# A nanobody against the molybdopterin synthase sulfur carrier subunit

The target is the sulfur carrier subunit of molybdopterin synthase from an Acidobacteriota bacterium. The site is a largely hydrophobic patch of strands, bordered by loops and charged side chains.

Target sequence: MGPARRWPAAGRLRQGRGGGQGAGQGALKLTFRIPGPLLSFTGGRTVVDAEAEASTVAEALDQLWRLYPGLRDRVLTEQGQVRPHVNVFVGPDSIRDTGGLSTPLEGRVEIAIIPAVSGGVAPGRDG

Starting nanobody: QVQLQESGGGLVQAGGSLRLSCAASGNTSSLDLMGWYRQAPGKEREFVAAIYRDGLALYADSVKGRFTISRDNAKNTVYLQMNSLKPEDTAVYYCASIDNGYWGQGTQVTVSS

Predicted complex (target, then binder):
């Protein structure tokens, strides 16, 4: 388990006295890392930063779909499951090991989408 | 334009270790996510491990705990330390710039029982 990259929960500084006016408590700061085969769906952005009220990977990804709707069908099946040819990581951990789309999140989170096979997320059929 | 050159493959007995290297040359300033895929005969090329320039490493479940990916940014080189090798790890291993879609030519790893 890698320490302290950018995704250990760093959100402990909210809740301070001193006027957290209108603050949603614990909105996640999200960083999505988008692989090369999917960059046409994000206008070329390899990193997408966002904030969302989310507590699971599924909820965090809902924010990504709102920003870039075309990505959803490349990552999820019609039944809402991660495609076999796609890996999703929270920091160094594959969500297959941590509870799938129900994987709990807190603090600052990096979510990476990685092709599981060489052509798995590419729009083309060659790889 | 980037060129990727793998080395370090070979024949090893089960339980053994190998270390693969991938040297990148050319216009390497844009290389962030580098990694390894492998392809066994008759199978699709599959993800093994990847590492970002900042050192965050990602692993396929089948190799986690046995393989370690690392990089030396000054040398533009990515390494894959493969320990506790199994016959199922037999494949051609390809270095990749995952963000840019560049591939090396592959290096054969054969693990005998």
């Amino acid at each position: 388990m890698g320490p302290a990259r950018r995704w250990p929960a760093a959100g402990r500084l909210r809740q301070g006295r001193g006027g957290g006016q209108g603050a949603g408590q614990g909105a996640l700061k999200l960083t999505f890392r988008i692989p090369g085969p999917l960059l046409s769906f994000t206008g070329g952005r390899t990193v997408v930063d966002a904030e969302a009220e989310a507590s699971t990977v599924a909820e965090a990804l809902d924010q990504l779909w709102r920003l870039y709707p075309g990505l959803r069908d490349r990552v999820l099946t019609e039944q809402g499951q991660v495609r076999p040819h796609v890996n999703v990581f929270v920091g160094p951990d594959s969500i297959r090991d941590t509870g799938g789309l129900s994987t709990p999140l807190e603090g600052r989170v990096e979510i990476a989408i990685i092709p599981a096979v060489s052509g798995g997320v590419a729009p083309g059929r060659d790889g | 334009q980037v060129q990727l050159q793998e080395s370090g493959g070979g024949l090893v007995q089960a339980g053994g270790s190998l270390r693969l290297s991938c040297a990148a040359s050319g216009n390497t300033s844009s290389l962030d996510l580098m990694g390894w895929y492998r392809q066994a005969p008759g199978k699709e090329r599959e993800f093994v491990a990847a590492i970002y320039r900042d050192g965050l490493a990602l692993y396929a479940d089948s190799v986690k705990g046995r393989f370690t990916i690392s990089r030396d940014n000054a040398k533009n080189t990515v390494y894959l330390q493969m320990n506790s090798l199994k016959p199922e790890d037999t494949a051609v291993y390809y270095c990749a710039s995952i963000d840019n879609g560049y591939w090396g030519q592959g290096t054969q790893v054969t693990v005998s029982s």

Numbering is sequential along each chain and follows no antibody scheme. All structures and outcomes here are computed, and none has been checked by experiment.

At the start, binder Phe47 and Leu58 rest on target Phe89 and Ile114. The binder's framework residues Tyr37, Phe47 and Arg45 hydrogen-bond to the target backbone at Pro115, Ala116 and Ser118, respectively.

## Trial 1: Ile98Phe

Binder Ile98, in CDR3, only grazes target Gly36, Pro37 and Pro115. The Ile98Phe variant is predicted to bind about as well as the start, which remains the running best.

Phe98 meets target Ile114 and makes a backbone hydrogen bond with Gly36, but the pose shifts and the backbone bonds to Ala116 and Ser118 disappear. Gains and losses probably cancel.

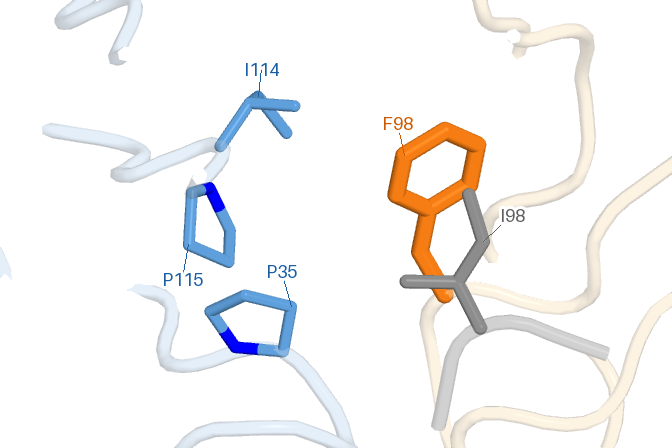
Ile98Phe near target Pro35, Ile114 and Pro115, with the old side chain gray, the new one orange and target residues blue. These views use one predicted model apiece and draw its polar contacts as dashes; the text counts only contacts that most of the models share.

## Trial 2: Tyr52His, Asp54Asn and Gly55Tyr

In CDR2, Tyr52 lies against target Arg33, Asp54 forms a salt bridge with that arginine, and Gly55 has no steady partner. The modelled variant binds far more weakly than the running best.

No reliable pose emerges. Removing the charge that pairs with Arg33 may contribute, but the substitutions cannot be separated.

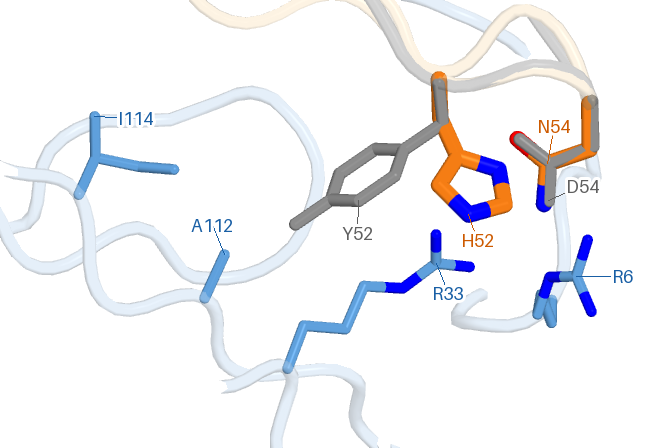
Tyr52His and Asp54Asn laid onto the earlier pose, near target Arg6, Arg33, Ala112 and Ile114.

## Trial 3: Gly55Tyr

Binder Gly55, with no steady target contact, now changes alone. Gly55Tyr is predicted to weaken binding.

The pose is uncertain, so contacts offer no explanation. Glycine may permit a CDR2 turn that larger residues strain.

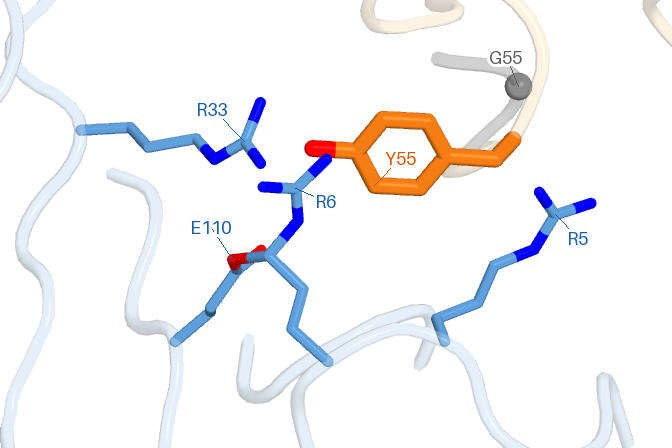
Gly55Tyr laid onto the earlier pose, near target Arg5, Arg6, Arg33 and Glu110.

## Trial 4: Gly55Gln, Ile98Tyr and Asp99Asn

Gly55 changes along with Ile98 and Asp99, which both skim the target around Gly36. Against the running best, this variant is the weaker predicted binder.

Tyr98 contacts target Pro35 and bonds to the Gly36 backbone, Asn99 brushes Leu39 and Thr46, and Gln55 finds no partner. The shifted pose loses the backbone bonds to target Ala116 and Ser118, which may outweigh the gains.

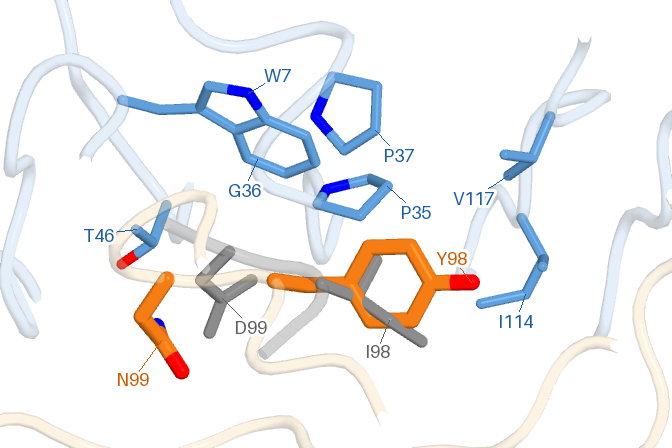
Ile98Tyr and Asp99Asn near target Pro35, Gly36 and Thr46, with the old binder laid onto the new pose.

## Trial 5: Leu56His

Leu56 in CDR2 sits against target Gly91 and Pro92. With histidine there, the binder is expected to bind more weakly than the running best.

His56 hardly reaches either residue. This glycine-proline surface probably suits a nonpolar side chain better than a polar ring.

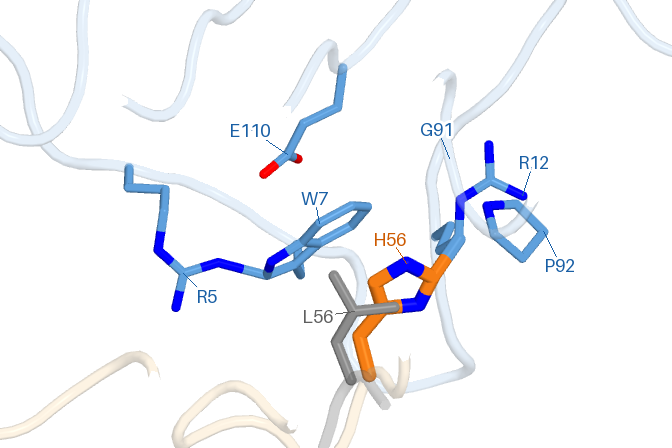
Leu56His near target Gly91, Pro92 and Glu110.

## Trial 6: Tyr52Asp, Asp54Tyr and Gly55Tyr

Both CDR2 partners of target Arg33 are replaced, together with the neighboring glycine. The set is predicted to weaken binding.

Asp52 only grazes target Trp7 and Arg33, while Tyr54 lies against Arg5 and Arg6, and Tyr55 has no steady contact. Plausible costs are the missing Asp54 salt bridge and a shift that breaks the backbone bonds to target Ala116 and Ser118.

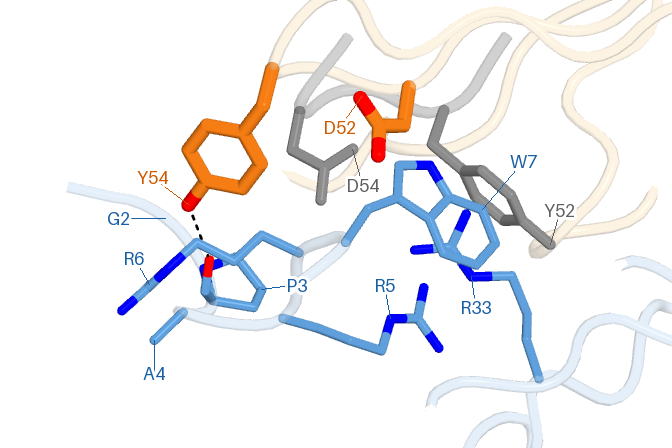
Asp54Tyr and Tyr52Asp near target Arg5, Arg6, Trp7 and Arg33.

## Trial 7: Leu56Asn, Tyr59Ser and Asn100Gln

In CDR2, Leu56 covers target Gly91 and Pro92 and Tyr59 brushes Phe89, while Asn100 in CDR3 has no steady partner. This variant is the stronger predicted binder and becomes the running best.

The new contacts are light: Asn56 with target Glu110, Ser59 with Phe89, and Gln100 with Gly36 and Thr46. The pose shifts, however. Binder Asp32 replaces Asp54 as the salt-bridge partner of target Arg33, binder Glu44 reaches target Val117 and Arg125, and binder Lys64 releases target Asp93. The gain may come from this reseating, and no single substitution can claim it.

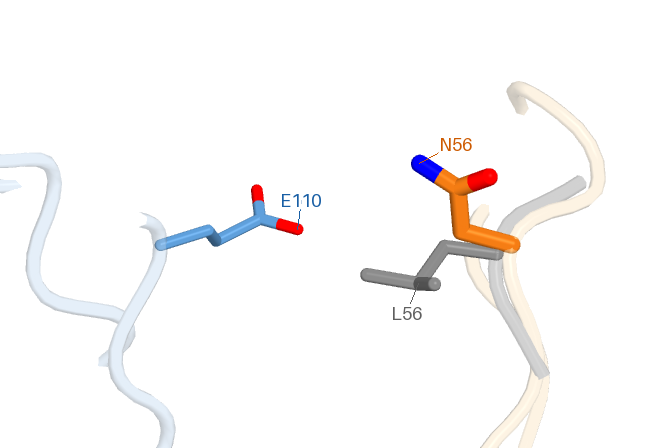
Leu56Asn near target Glu110, with the old binder laid onto the new pose.

## Trial 8: Tyr52Phe, Arg53Glu and Asp99Phe

Binder Tyr52 leans on target Arg33, and its neighbor Arg53 has no steady contact. Asp99 now bonds through its backbone to target Gly36 and rests on Thr46. Computed binding for the variant is far weaker than for the running best.

No dependable pose shows why. The CDR2 charge reversal and the added bulk at 99 are both candidates.

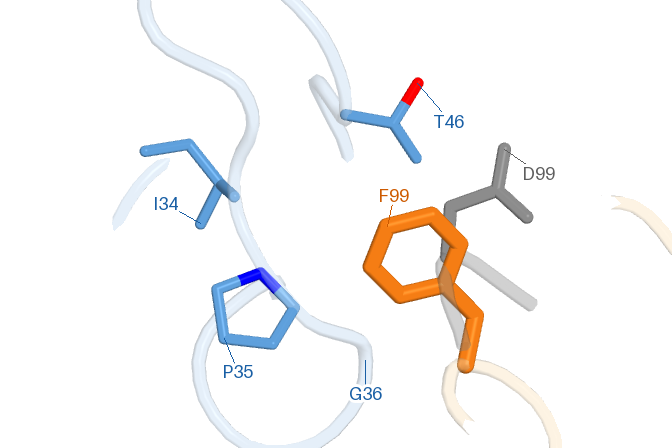
Asp99Phe near target Ile34, Pro35, Gly36 and Thr46.

## Trial 9: Asn56Leu and Ser59Leu

Binder Asn56 and Ser59 make only glancing contact with target Glu110 and Phe89, respectively. Changing both to leucine is predicted to strengthen binding, and the pair is carried forward.

Leu56 again covers target Gly91 and Pro92, Leu59 still only brushes Phe89, and binder Lys64 gains a salt bridge with target Asp97. Restored nonpolar packing at 56 would fit trial 5, though Leu59 may contribute.

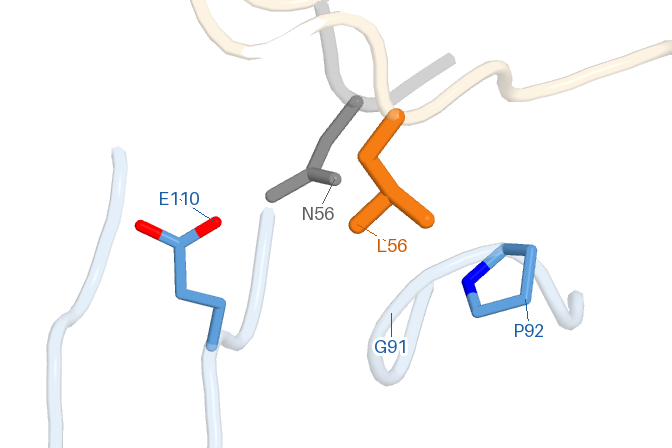
Asn56Leu near target Gly91, Pro92 and Glu110.

## Trial 10: Leu58Ile, Ile98Phe and Tyr102Gly

Leu58 in CDR2 sits on target Phe89 and Ile114. In CDR3, Ile98 now contacts target Trp7 and bonds to Gly36, while Tyr102 lies against Ala4 and hydrogen-bonds to Arg6. The variant is by far the weaker predicted binder.

Its pose is unresolved. Removing the tyrosine ring probably loosens the hold on the target's N-terminal segment, though either other substitution could matter.

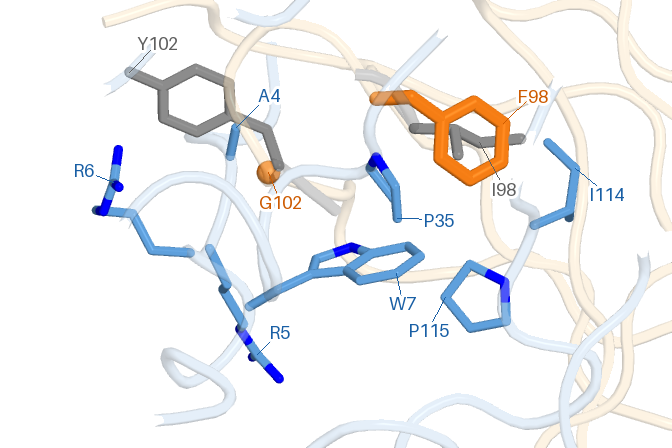
Ile98Phe and Tyr102Gly laid onto the earlier pose, near target Ala4, Arg6, Trp7 and Ile114.

## Trial 11: Leu58Thr and Gly101Met

Binder Leu58 covers target Phe89 and Ile114, and Gly101 in CDR3 pairs backbone to backbone with target Trp7. The modelled variant binds far more weakly than the running best.

Thr58 keeps both partners, but offers less nonpolar surface. Met101 meets target Pro37 instead of bonding to Trp7. Binder Asp32 also loses its bridge to target Arg33, and Ile98 its bond to Gly36, so the damage appears widespread.

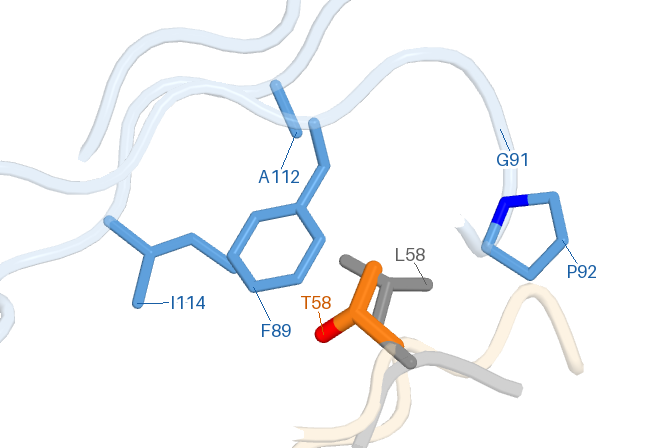
Leu58Thr near target Phe89, Ala112 and Ile114.

## Trial 12: Leu58Trp, Ile98Trp and Gly101Glu

Larger residues replace Leu58, on target Phe89 and Ile114, and Ile98 and Gly101, which bond to the target backbone at Gly36 and Trp7. The combination is predicted to weaken binding greatly.

No trustworthy pose results. Crowding at closely fitted positions is a reasonable guess.

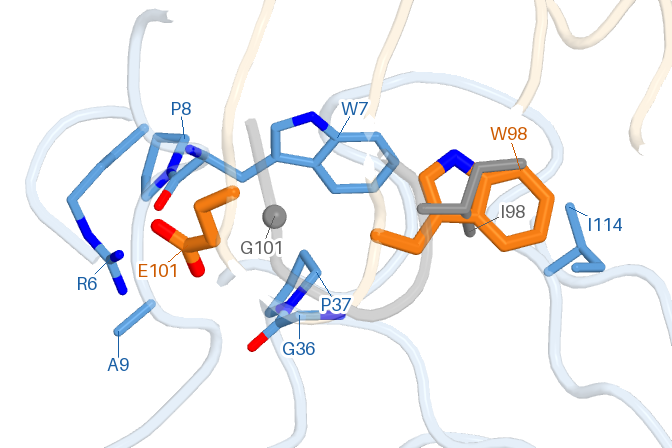
Ile98Trp and Gly101Glu laid onto the earlier pose, near target Trp7, Gly36 and Pro37.

## Trial 13: Tyr52Met

Binder Tyr52 still lies against target Arg33. Built from the running best, the Tyr52Met variant is the stronger predicted binder and is carried forward.

Met52 touches the same arginine, so the contacts alone do not explain the gain. A flexible, nonpolar side chain may follow the arginine's aliphatic stem better than a rigid ring does.

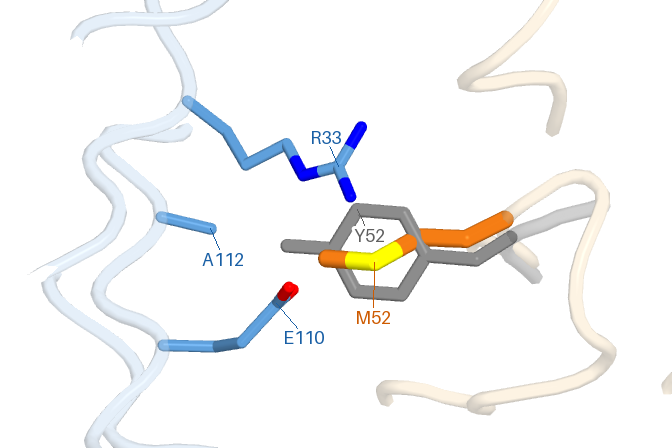
Tyr52Met near target Arg33, Glu110 and Ala112.

## Trial 14: Ala96Met, Gln100Asp and Gly101Phe

In CDR3, Ala96 grazes target Trp7, Gln100 skims Arg6, Gly36 and Thr46, and Gly101 bonds to the Trp7 backbone. This variant is expected to bind more weakly than the running best.

Met96 has no steady contact, Asp100 just reaches target Gly36, and Phe101 trades the Trp7 bond for Pro37 and Pro115. Framework contacts with target Met1 and Ala4 vanish too, suggesting that the N-terminal segment is displaced.

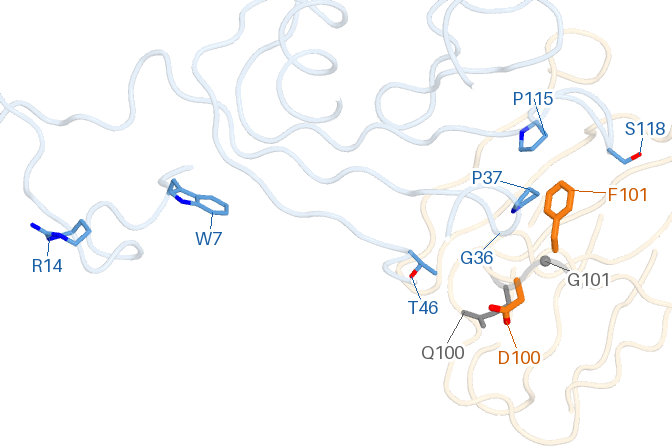
Gly101Phe and Gln100Asp near target Trp7, Gly36, Pro37 and Pro115.

## Trial 15: Leu33Glu, Leu58Asn and Tyr102Phe

Leu33 in CDR1 brushes target Ile114, Leu58 covers Phe89 and Ile114, and Tyr102 engages Ala4 and Arg6. These substitutions are predicted to weaken binding sharply.

The binder cannot be placed with confidence. Polar groups probably suit the hydrophobic patch poorly, and phenylalanine may forfeit the hydrogen bond to target Arg6.

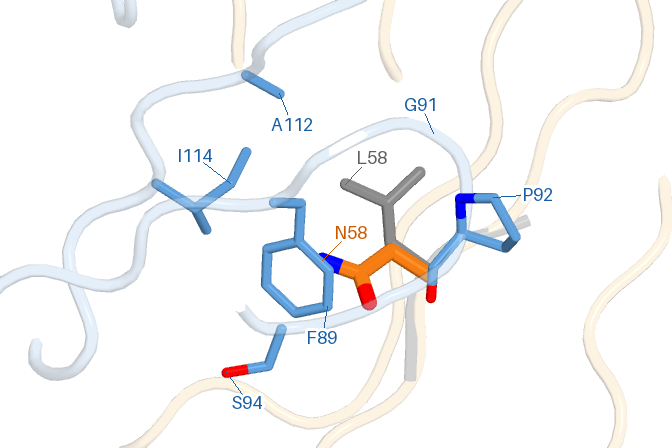
Leu58Asn laid onto the earlier pose, near target Phe89, Ala112 and Ile114.

## Trial 16: Ala57His, Leu58Tyr and Ile98Leu

Binder Ala57 grazes target Pro92, Leu58 rests on Phe89 and Ile114, and Ile98 engages Trp7 and Gly36. Compared with the running best, this is a far weaker predicted binder.

His57 still only grazes target Pro92, and Tyr58 adds Ala112 to its partners. Leu98 keeps the Gly36 bond but exchanges Trp7 for Pro35. The pose shifts and contacts with target Met1 and Ala4 are lost, so local gains may come at the expense of the overall fit.

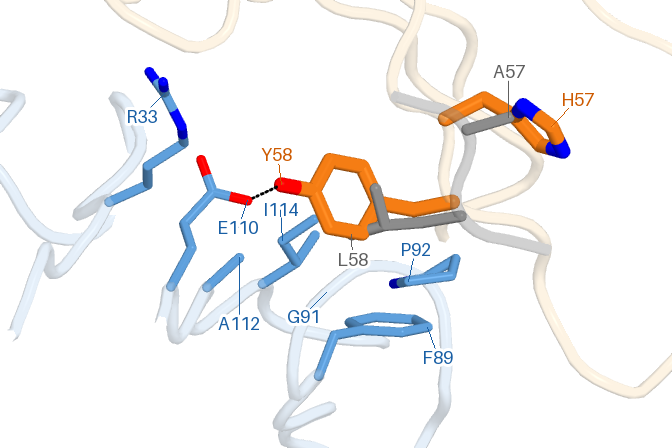
Leu58Tyr and Ala57His near target Phe89, Pro92, Ala112 and Ile114.

## Trial 17: Leu59His

Binder Leu59 makes only marginal contact with target Phe89. The modelled Leu59His variant binds about as strongly as the running best and is not kept.

His59 is equally peripheral, which probably explains why the change matters so little.

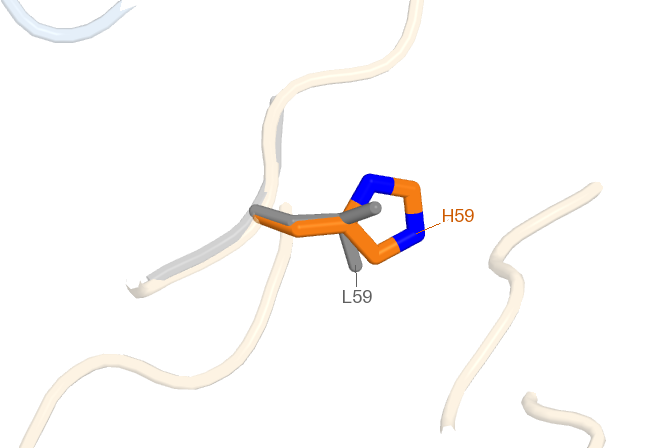
Leu59His, with no target residue close enough to be drawn.

## The final design and what the target wants

The overall best is the trial 13 design, which differs from the start by Tyr52Met, Tyr59Leu and Asn100Gln. It is predicted to bind far better than the start, with a confidently modelled interface.

Final sequence: QVQLQESGGGLVQAGGSLRLSCAASGNTSSLDLMGWYRQAPGKEREFVAAIMRDGLALLADSVKGRFTISRDNAKNTVYLQMNSLKPEDTAVYYCASIDQGYWGQGTQVTVSS

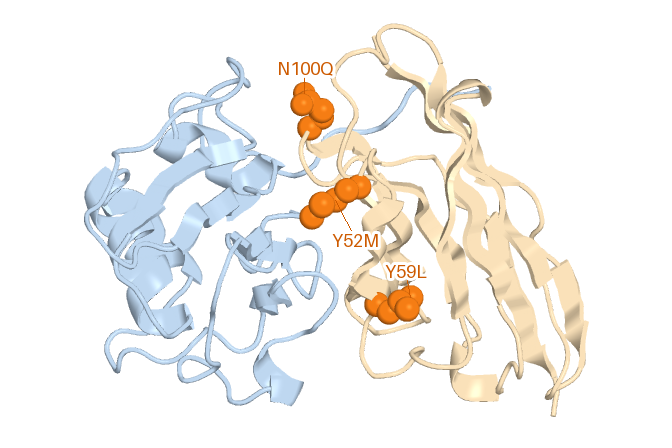
The final complex, with the target pale blue, the binder pale orange and the side chains that differ from the start as orange spheres.

The predictions favor a hydrophobic center, with binder Phe47 and Leu58 on target Phe89 and Ile114, and binder Leu56 on target Gly91 and Pro92. Every variant replacing Leu58 fares far worse, although each also carries other substitutions. Alongside this center, framework Tyr37, Arg45 and Phe47 hydrogen-bond to the target backbone between Pro115 and Ser118.

At target Arg33, the favored arrangement is a flexible, nonpolar Met52 with acidic Asp32 supplying the salt bridge. Tyr52Met is the only predicted gain isolated to one substitution. Binder position 59 is peripheral and accepts leucine or histidine.

In CDR3, the models favor keeping Ile98 and Asp99 bonded to the backbone of target Gly36. A small Gly101 and aromatic Tyr102, helped by framework Trp103, hold the target's N-terminal segment. The predictions argue against polar groups on the hydrophobic patch and against enlarging Gly55 or Gly101, though Gly101 is only ever changed in combination. They also discourage new packing that comes at the cost of established backbone hydrogen bonds.